Engineer: This site on a DUF2195 family protein puts an acidic loop beside nonpolar side chains and exposed strand backbone. How does one small binder satisfy charge, grease and hydrogen bonding together?

The target is: MAARKYKFIFVFLVSSCAVANDSGSINISNQLSSCITVTNTAVSEDSEIPVFSFDLKVDKPISECGCKSALGAYTVYTISGDFKSYILGGKVGFIASSHKLLPLSAEKKLINKKKLVIELSCAQPD

The starting minibinder, of 84 residues, is: RRFRSARERFRAALREFRRRFSRRIFDFFLPLLAARLNGDPPDQFSFERYPFGGPLSPAERAEDREARRFFRAHGSAFDARHLV

Backbone model:
């Protein structure tokens, strides 16, 4: 019975505060919130990389949120005071409701105990 | 070792990738892994440009080609549905 007690307690707190405060936290910045909904978020550190998982609900095509294509993007960065540090980013499909798995870093130590932001946005055409 | 779980095979493939390829190439590889994990169209969804670090050098491009071959050859190991 692997301990996921923060998983059970998290049900009602998702709407009000940061999930973790062990010198680190994860914030989701959904720039496409009128088109897509993100729920059931979790992070797995199954090996050498952390993977962010969530349920994507596509309420309407992201072209209605100003995107030039059906591709979205995710960007991962850390915040230290006023400074942002880019970790990685990529394109991701926001075409149909589905479960998404997004690697956050090449190494978990790059994000360990840091304030992390996962930004969901339109893919840059160029 | 012979009957490793999907989780163990995934970890082993990632460790081998990390040992063979530079950190920068591993960072470029992660979006391709994301595409595979999510059933998105393959590597044409990779970065068209790099917001940090600039374009790959010729040596890095050769390394990137090697890394992509590795990813394709180990495709079954990079199935992370066990994380769902």
């Amino acid at each position: 019975m692997a301990a996921r007690k923060y998983k059970f307690i998290f049900v009602f707190l998702v709407s009000s505060c940061a999930v973790a405060n062990d010198s680190g936290s994860i914030n989701i910045s959904n720039q496409l919130s009128s088109c897509i909904t993100v729920t059931n978020t979790a992070v797995s550190e199954d090996s050498e990389i952390p993977v962010f998982s969530f349920d994507l609900k596509v309420d309407k095509p992201i072209s209605e949120c100003g995107c030039k294509s059906a591709l979205g993007a995710y960007t991962v960065y850390t915040i230290s005071g006023d400074f942002k540090s880019y970790i990685l980013g990529g394109k991701v499909g926001f075409i149909a409701s589905s479960h998404k798995l997004l690697p956050l870093s090449a190494e978990k130590k790059l994000i360990n105990k840091k304030k992390l932001v996962i930004e969901l946005s339109c893919a840059q055409p160029d | 070792r012979r009957f490793r779980s999907a989780r163990e095979r995934f970890r082993a493939a990632l460790r081998e990738f990390r040992r063979r390829f530079s950190r920068r190439i591993f960072d470029f590889f992660l979006p391709l892994l994301a595409a595979r994990l999510n059933g998105d169209p393959p590597d044409q969804f990779s970065f068209e440009r790099y917001p940090f670090g600039g374009p790959l050098s010729p040596a890095e491009r050769a390394e990137d080609r090697e890394a992509r071959r590795f990813f394709r050859a180990h495709g079954s190991a990079f199935d992370a549905r066990h994380l769902v």

Analyst: All structures and binding outcomes here are computed, not measured. Each step mutates the reference, meaning the best binder so far, and only improvements carry forward.

Engineer: How does predicted affinity change with leucine 14 to phenylalanine plus leucine 33 to aspartate?

Analyst: It falls sharply. In the reference, Leu14 on the first helix touches target Ile49, and Leu33 on the second touches target Pro103. The variant has no reliable placement. Added bulk or charge against nonpolar surface could be responsible.

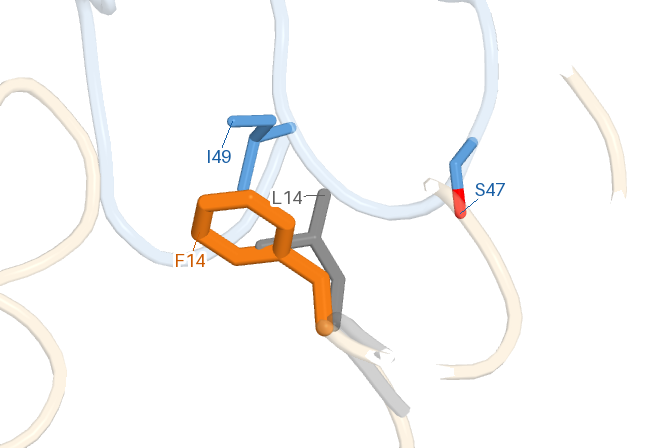
Leucine 14 to phenylalanine near target Ser47 and Ile49, with the old side chain gray, the new orange and target residues blue. Throughout, dashed lines are the polar contacts of just the one model drawn; the text follows the consensus of the predictions, so the two can differ.

Engineer: What is the predicted effect of phenylalanine 52 to glycine?

Analyst: Positive, so this becomes the reference. Neither residue at this loop position keeps contact with the target, but binder Arg49 gains packing against target Tyr86. A more flexible loop may permit that.

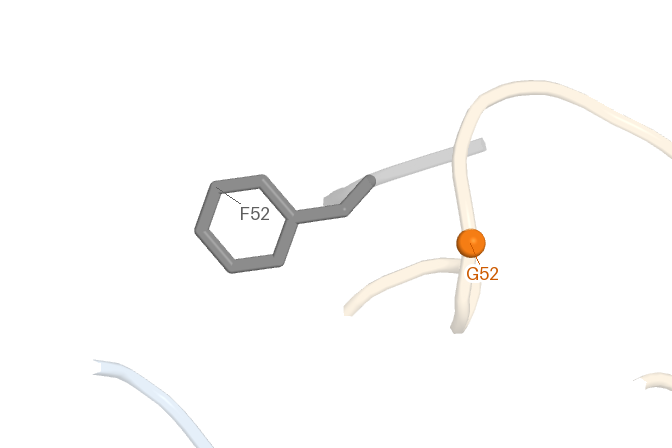
Phenylalanine 52 to glycine, with no target residue close enough to show.

Engineer: Is phenylalanine 26 to leucine with arginine 49 to glycine a downgrade?

Analyst: Yes, a large predicted downgrade. Phe26 on the second helix rests against target Ala106, and Arg49 against target Tyr86. With both replaced, the binder's position is uncertain, and neither mutation can be blamed alone.

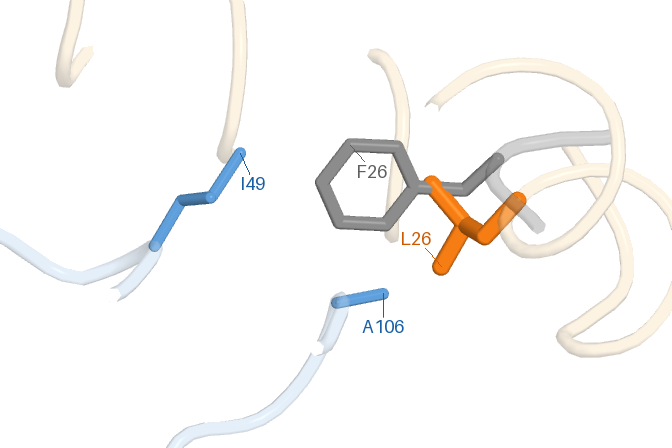
Phenylalanine 26 to leucine, near target Ile49 and Ala106.

Engineer: Is arginine 15 to tyrosine expected to enhance or reduce affinity?

Analyst: It is expected to reduce it. This first-helix position trades a salt bridge with target Glu48 for packing on target Ile49. The binder shifts, and its Arg7 loses a salt bridge to target Asp46. New nonpolar contacts apparently fail to compensate.

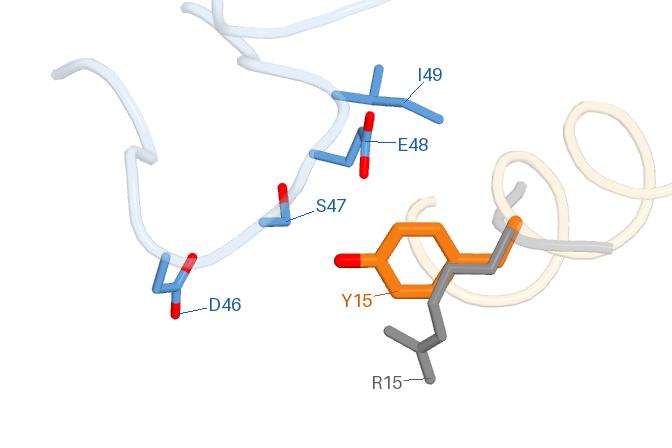
Arginine 15 to tyrosine, beside target Asp46, Glu48 and Ile49.

Engineer: What happens to predicted affinity with arginine 11 to tyrosine and arginine 49 to tyrosine?

Analyst: It drops steeply. Binder Arg11 normally hydrogen bonds to the backbone of target Asp46, while Arg49 meets target Tyr86. No trustworthy arrangement emerges for the variant. Rigid rings may substitute poorly for long, flexible cations.

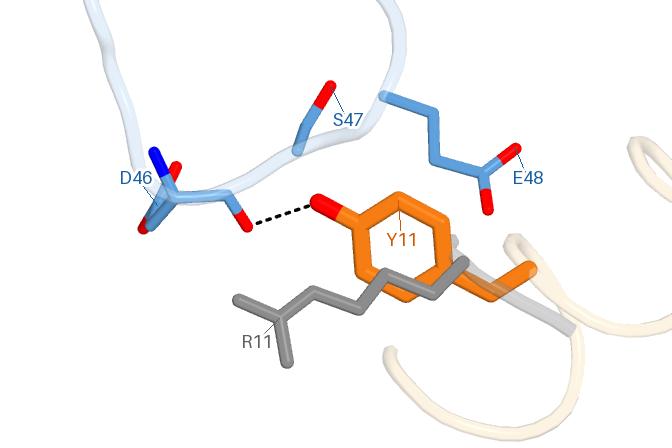
Arginine 11 to tyrosine, near target Asp46, Ser47 and Glu48.

Engineer: What is the modelled effect of phenylalanine 10 to methionine, leucine 14 to serine and serine 46 to alanine?

Analyst: Strongly negative. In the reference, Phe10 touches target Ser47, Leu14 covers target Glu48 and Ile49, and loop residue Ser46 hydrogen bonds to target Lys91 and Asp126. The variant cannot be placed reliably; lost packing, lost hydrogen bonds or both could explain it.

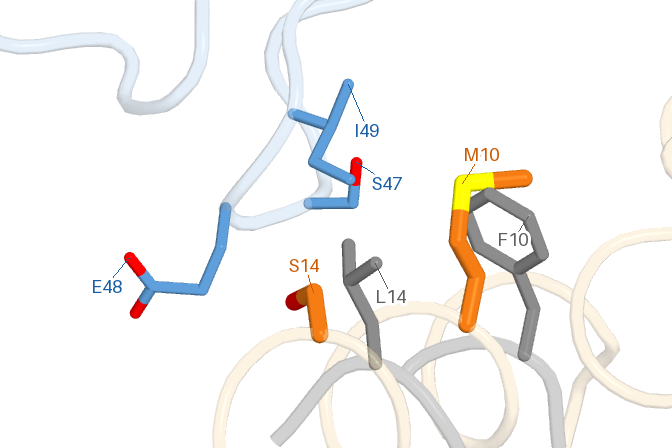
Leucine 14 to serine and phenylalanine 10 to methionine, near target Ser47, Glu48 and Ile49.

Engineer: Should arginine 49 to valine count as a downgrade?

Analyst: Yes, a predicted downgrade. Arginine reaches target Tyr86 from the binder's loop, whereas valine only grazes target Ile87, Leu88 and Ala106. Valine may be too short, although contacts elsewhere also rearrange.

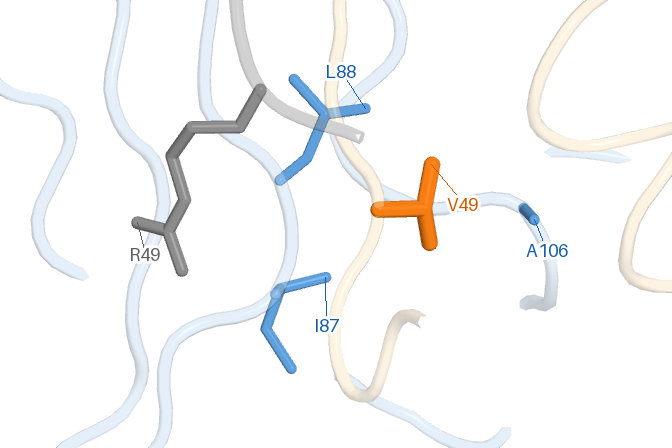
Arginine 49 to valine, near target Ile87, Leu88 and Ala106.

Engineer: Should asparagine 38 to tyrosine with arginine 49 to leucine strengthen or weaken binding?

Analyst: It is expected to weaken it greatly. Asn38 on the second helix hydrogen bonds to the backbone of target Leu101, a job suited to a small amide. The variant has no dependable pose, but Arg49 changes too, so the cause stays open.

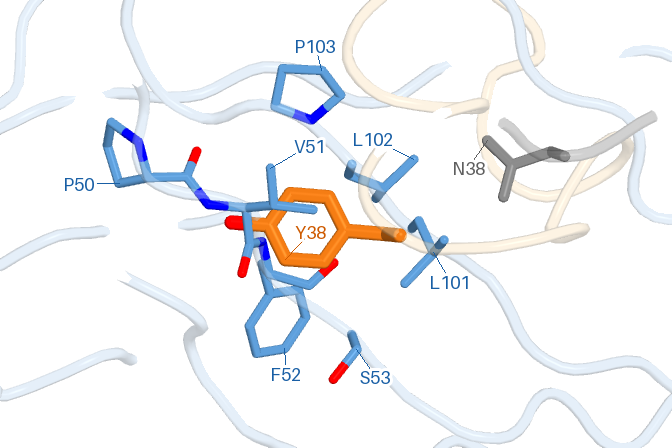
Asparagine 38 to tyrosine, near target Val51, Leu101 and Pro103.

Engineer: Describe the change in predicted affinity from phenylalanine 26 to serine.

Analyst: It falls a long way. The ring lies against target Ala106, and serine alone leaves the binder without a convincing placement. Together with the earlier leucine variant, this suggests a need for a large nonpolar side chain.

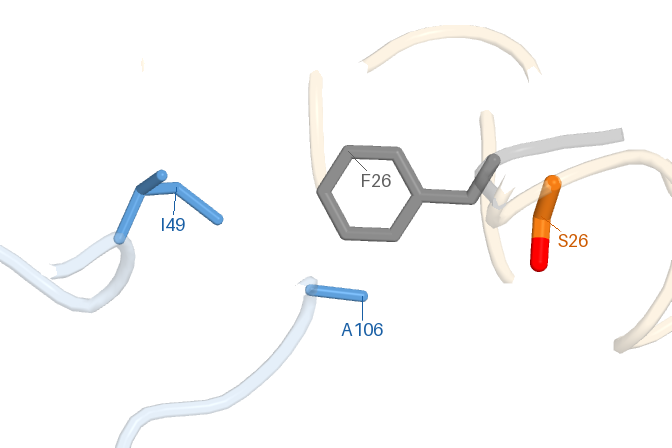
Phenylalanine 26 to serine, near target Ile49 and Ala106.

Engineer: How do arginine 23 to isoleucine and glutamate 48 to tyrosine affect predicted binding?

Analyst: Negatively. Ile23 on the second helix packs against target Ala106, which arginine only brushes. However, the binder's Glu48 touches target Ala73 and hydrogen bonds to the backbone of target Gln124, while tyrosine merely skims target Gly89. Binder Arg49 also leaves target Tyr86. The losses seem to outweigh the gain.

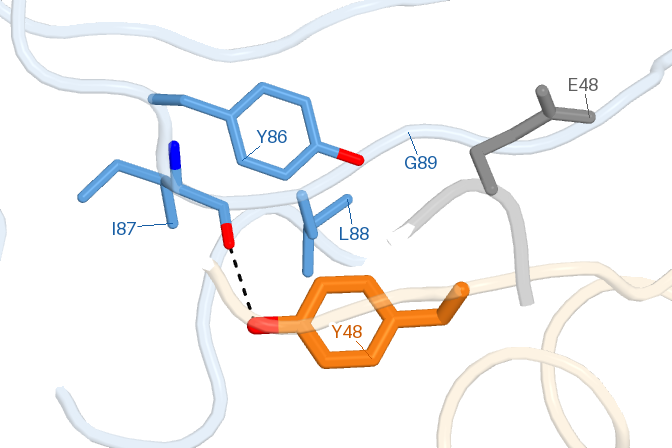
Binder glutamate 48 to tyrosine, beside target Tyr86 through Gly89.

Engineer: Is leucine 37 to tryptophan with asparagine 38 to glutamine a step down?

Analyst: Yes, a major one in the prediction. Leu37 contacts target Leu101 and Pro103, beside Asn38's backbone hydrogen bond. Enlarging both may crowd the target strand, though the variant's pose is too uncertain to tell.

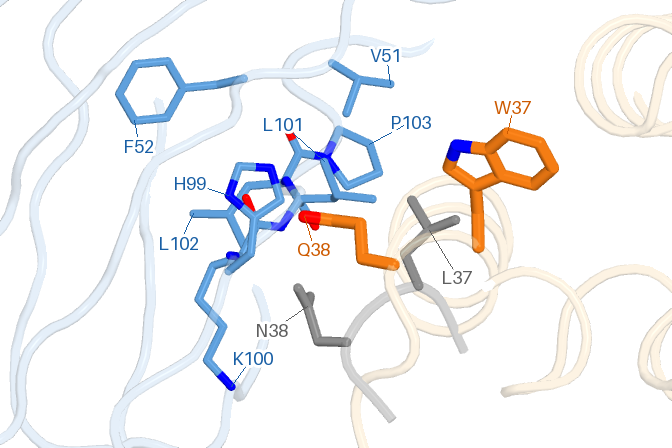
Leucine 37 to tryptophan and asparagine 38 to glutamine, near target Lys100, Leu101 and Pro103.

Engineer: Are aspartate 27 to alanine, leucine 37 to alanine and glycine 54 to aspartate together enhancing or reducing?

Analyst: They are expected to be enhancing, and all three carry forward. Position 27 still just brushes target Ala106, loop position 54 has no lasting contact, and Ala37 gives up leucine's packing. The binder shifts, bringing its Phe10 onto target Val51, Leu101 and Pro103, while its Arg15 loses the salt bridge. That repacking may explain the gain, but no mutation is isolated.

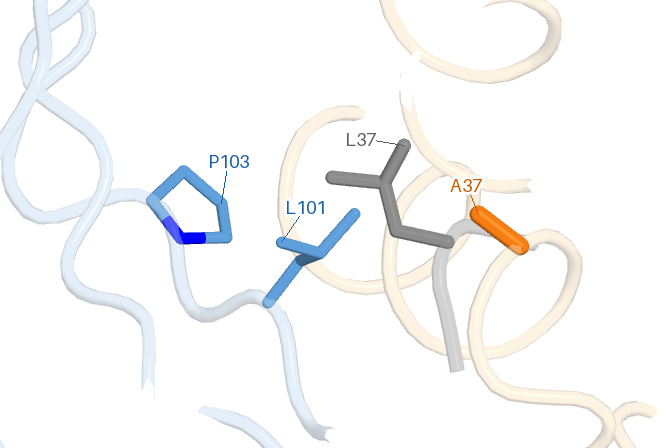
Leucine 37 to alanine, near target Leu101 and Pro103.

Engineer: Where does predicted affinity go with phenylalanine 10 to methionine alone?

Analyst: It holds about steady, and the reference stays. Methionine loses the ring's contacts with target Val51, Leu101 and Pro103. Gains elsewhere, including binder Leu30 against target Ser105, may compensate.

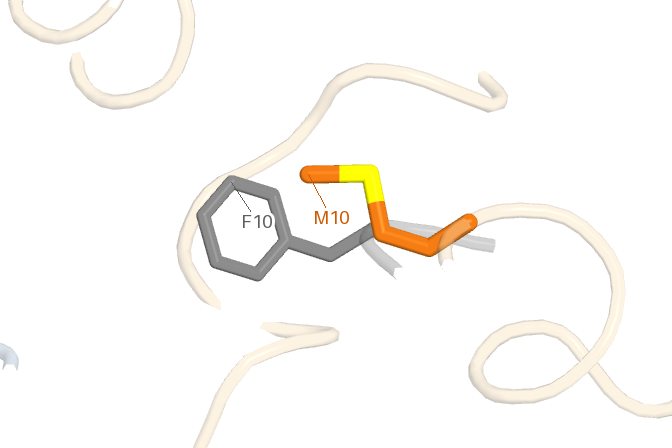
Phenylalanine 10 to methionine, with no target residue near enough to draw.

Engineer: What is the predicted effect of arginine 7 to valine plus arginine 15 to lysine?

Analyst: Negative. Val7 packs against target Val51, where arginine makes only glancing contacts nearby. Lys15 grazes target Ile49, while Arg15 has no stable partner in this reference. These contacts do not explain the decline.

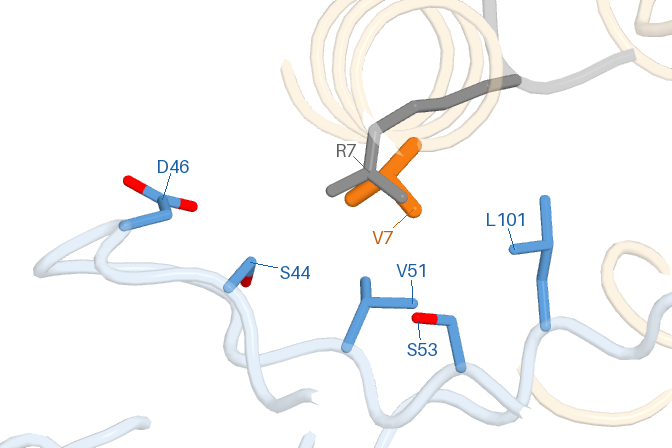
Arginine 7 to valine, near target Ser44, Val51 and Leu101.

Engineer: Would proline 31 to asparagine be a downgrade?

Analyst: No, a predicted upgrade, and the new reference. Proline on the second helix lies over target Leu88, Gly89 and Gly90. Asparagine keeps the Gly90 contact and hydrogen bonds to the backbone of target Lys91, which proline's side chain cannot do. The pose shifts: binder Phe10 loses its packing, while Arg11 and Arg15 regain their bonds to the target's acidic loop. Better polar pairing plausibly contributes.

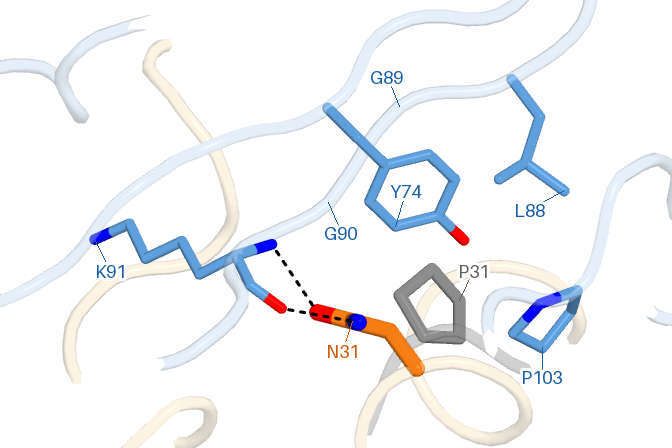
Proline 31 to asparagine, near target Tyr74 and Leu88 through Lys91.

Engineer: Should aspartate 43 to proline with aspartate 64 to phenylalanine raise or lower affinity?

Analyst: They are expected to raise it, and both are kept. Neither loop position 43 nor third-helix position 64 holds a target contact, before or after. Binder Arg11 and Leu14 gain packing on target Glu48, and binder Leu30 on target Ala106. The effect looks indirect, and its cause is unclear.

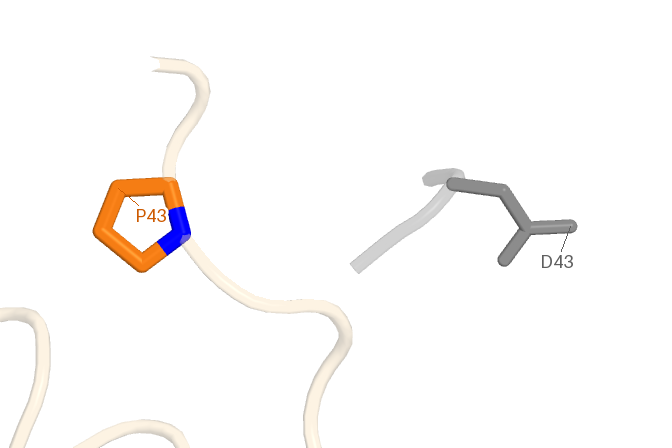
Aspartate 43 to proline, with no target residue close enough to appear.

Engineer: How does predicted affinity respond to aspartate 40 to phenylalanine?

Analyst: It falls heavily. This loop aspartate hydrogen bonds to the backbone of target Gly93 and forms a salt bridge with target Lys100. Phenylalanine touches target Leu71 and Gly93 but supplies neither polar interaction, the likely reason.

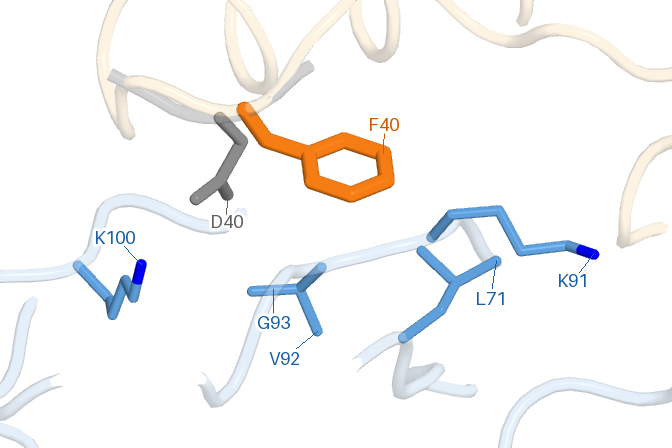
Aspartate 40 to phenylalanine, near target Leu71, Gly93 and Lys100.

Engineer: What is the computed effect of arginine 18 to lysine, leucine 30 to lysine and valine 84 to leucine?

Analyst: Strongly negative. In the reference, Arg18 pairs with target Glu48, Leu30 sits among target Ile49, Pro103 and Ala106, and terminal Val84 meets target Ser44, Val51 and Leu101. The variant lacks a credible pose. Burying a charge at position 30 is a plausible cause, though it is not tested alone.

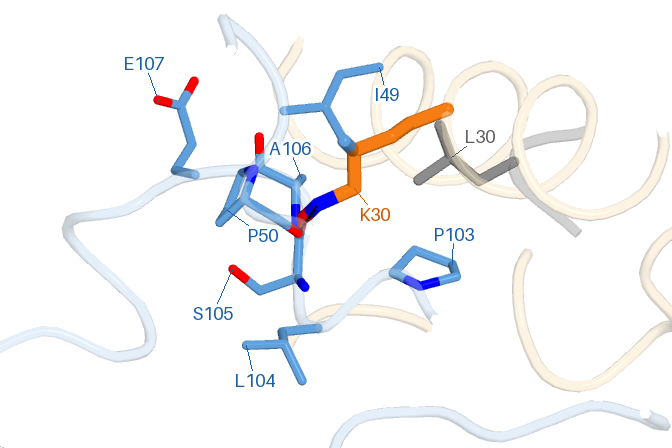
Leucine 30 to lysine, near target Ile49, Pro103 and Ala106.

Engineer: Which design comes out best overall?

Analyst: The one carrying Ala27, Asn31, Ala37, Pro43, Gly52, Asp54 and Phe64. Its predicted binding is far better than the starting design's, with a confidently modelled interface.

Its sequence is: RRFRSARERFRAALREFRRRFSRRIFAFFLNLLAARANGDPPPQFSFERYPGGDPLSPAERAEFREARRFFRAHGSAFDARHLV

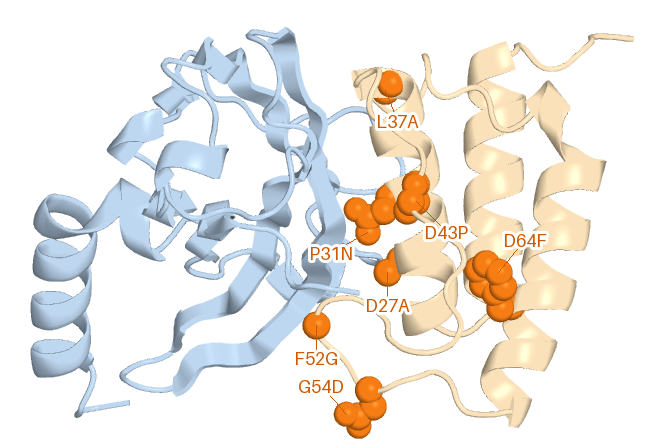
The whole final complex, with the target pale blue, the binder pale orange and side chains that differ from the start as orange spheres.

Engineer: So what does this target want from a binder?

Analyst: The predictions favor a nonpolar center, with binder Phe26 and Leu30 against target Ile49 and Ala106, supported by binder Leu83 and Val84 on target Val51 and Leu101. They favor arginines at binder positions 11, 15, 18 and 23, facing target Asp46, Glu48 and Glu107.

Along the strands, they favor short polar side chains. In the best design, binder Asn31 bonds to target Tyr74 and the Gly89 backbone, Asn38 to the target's Leu101 backbone, and Asp40 to target Gly93 and Lys100. Positions off the interface can help too, as binder Gly52 does.

Single mutations give the firmest warnings: the predictions disfavor shrinking binder Phe26 to serine or Arg49 to valine, and trading the charge of Arg15 or Asp40 for an aromatic ring.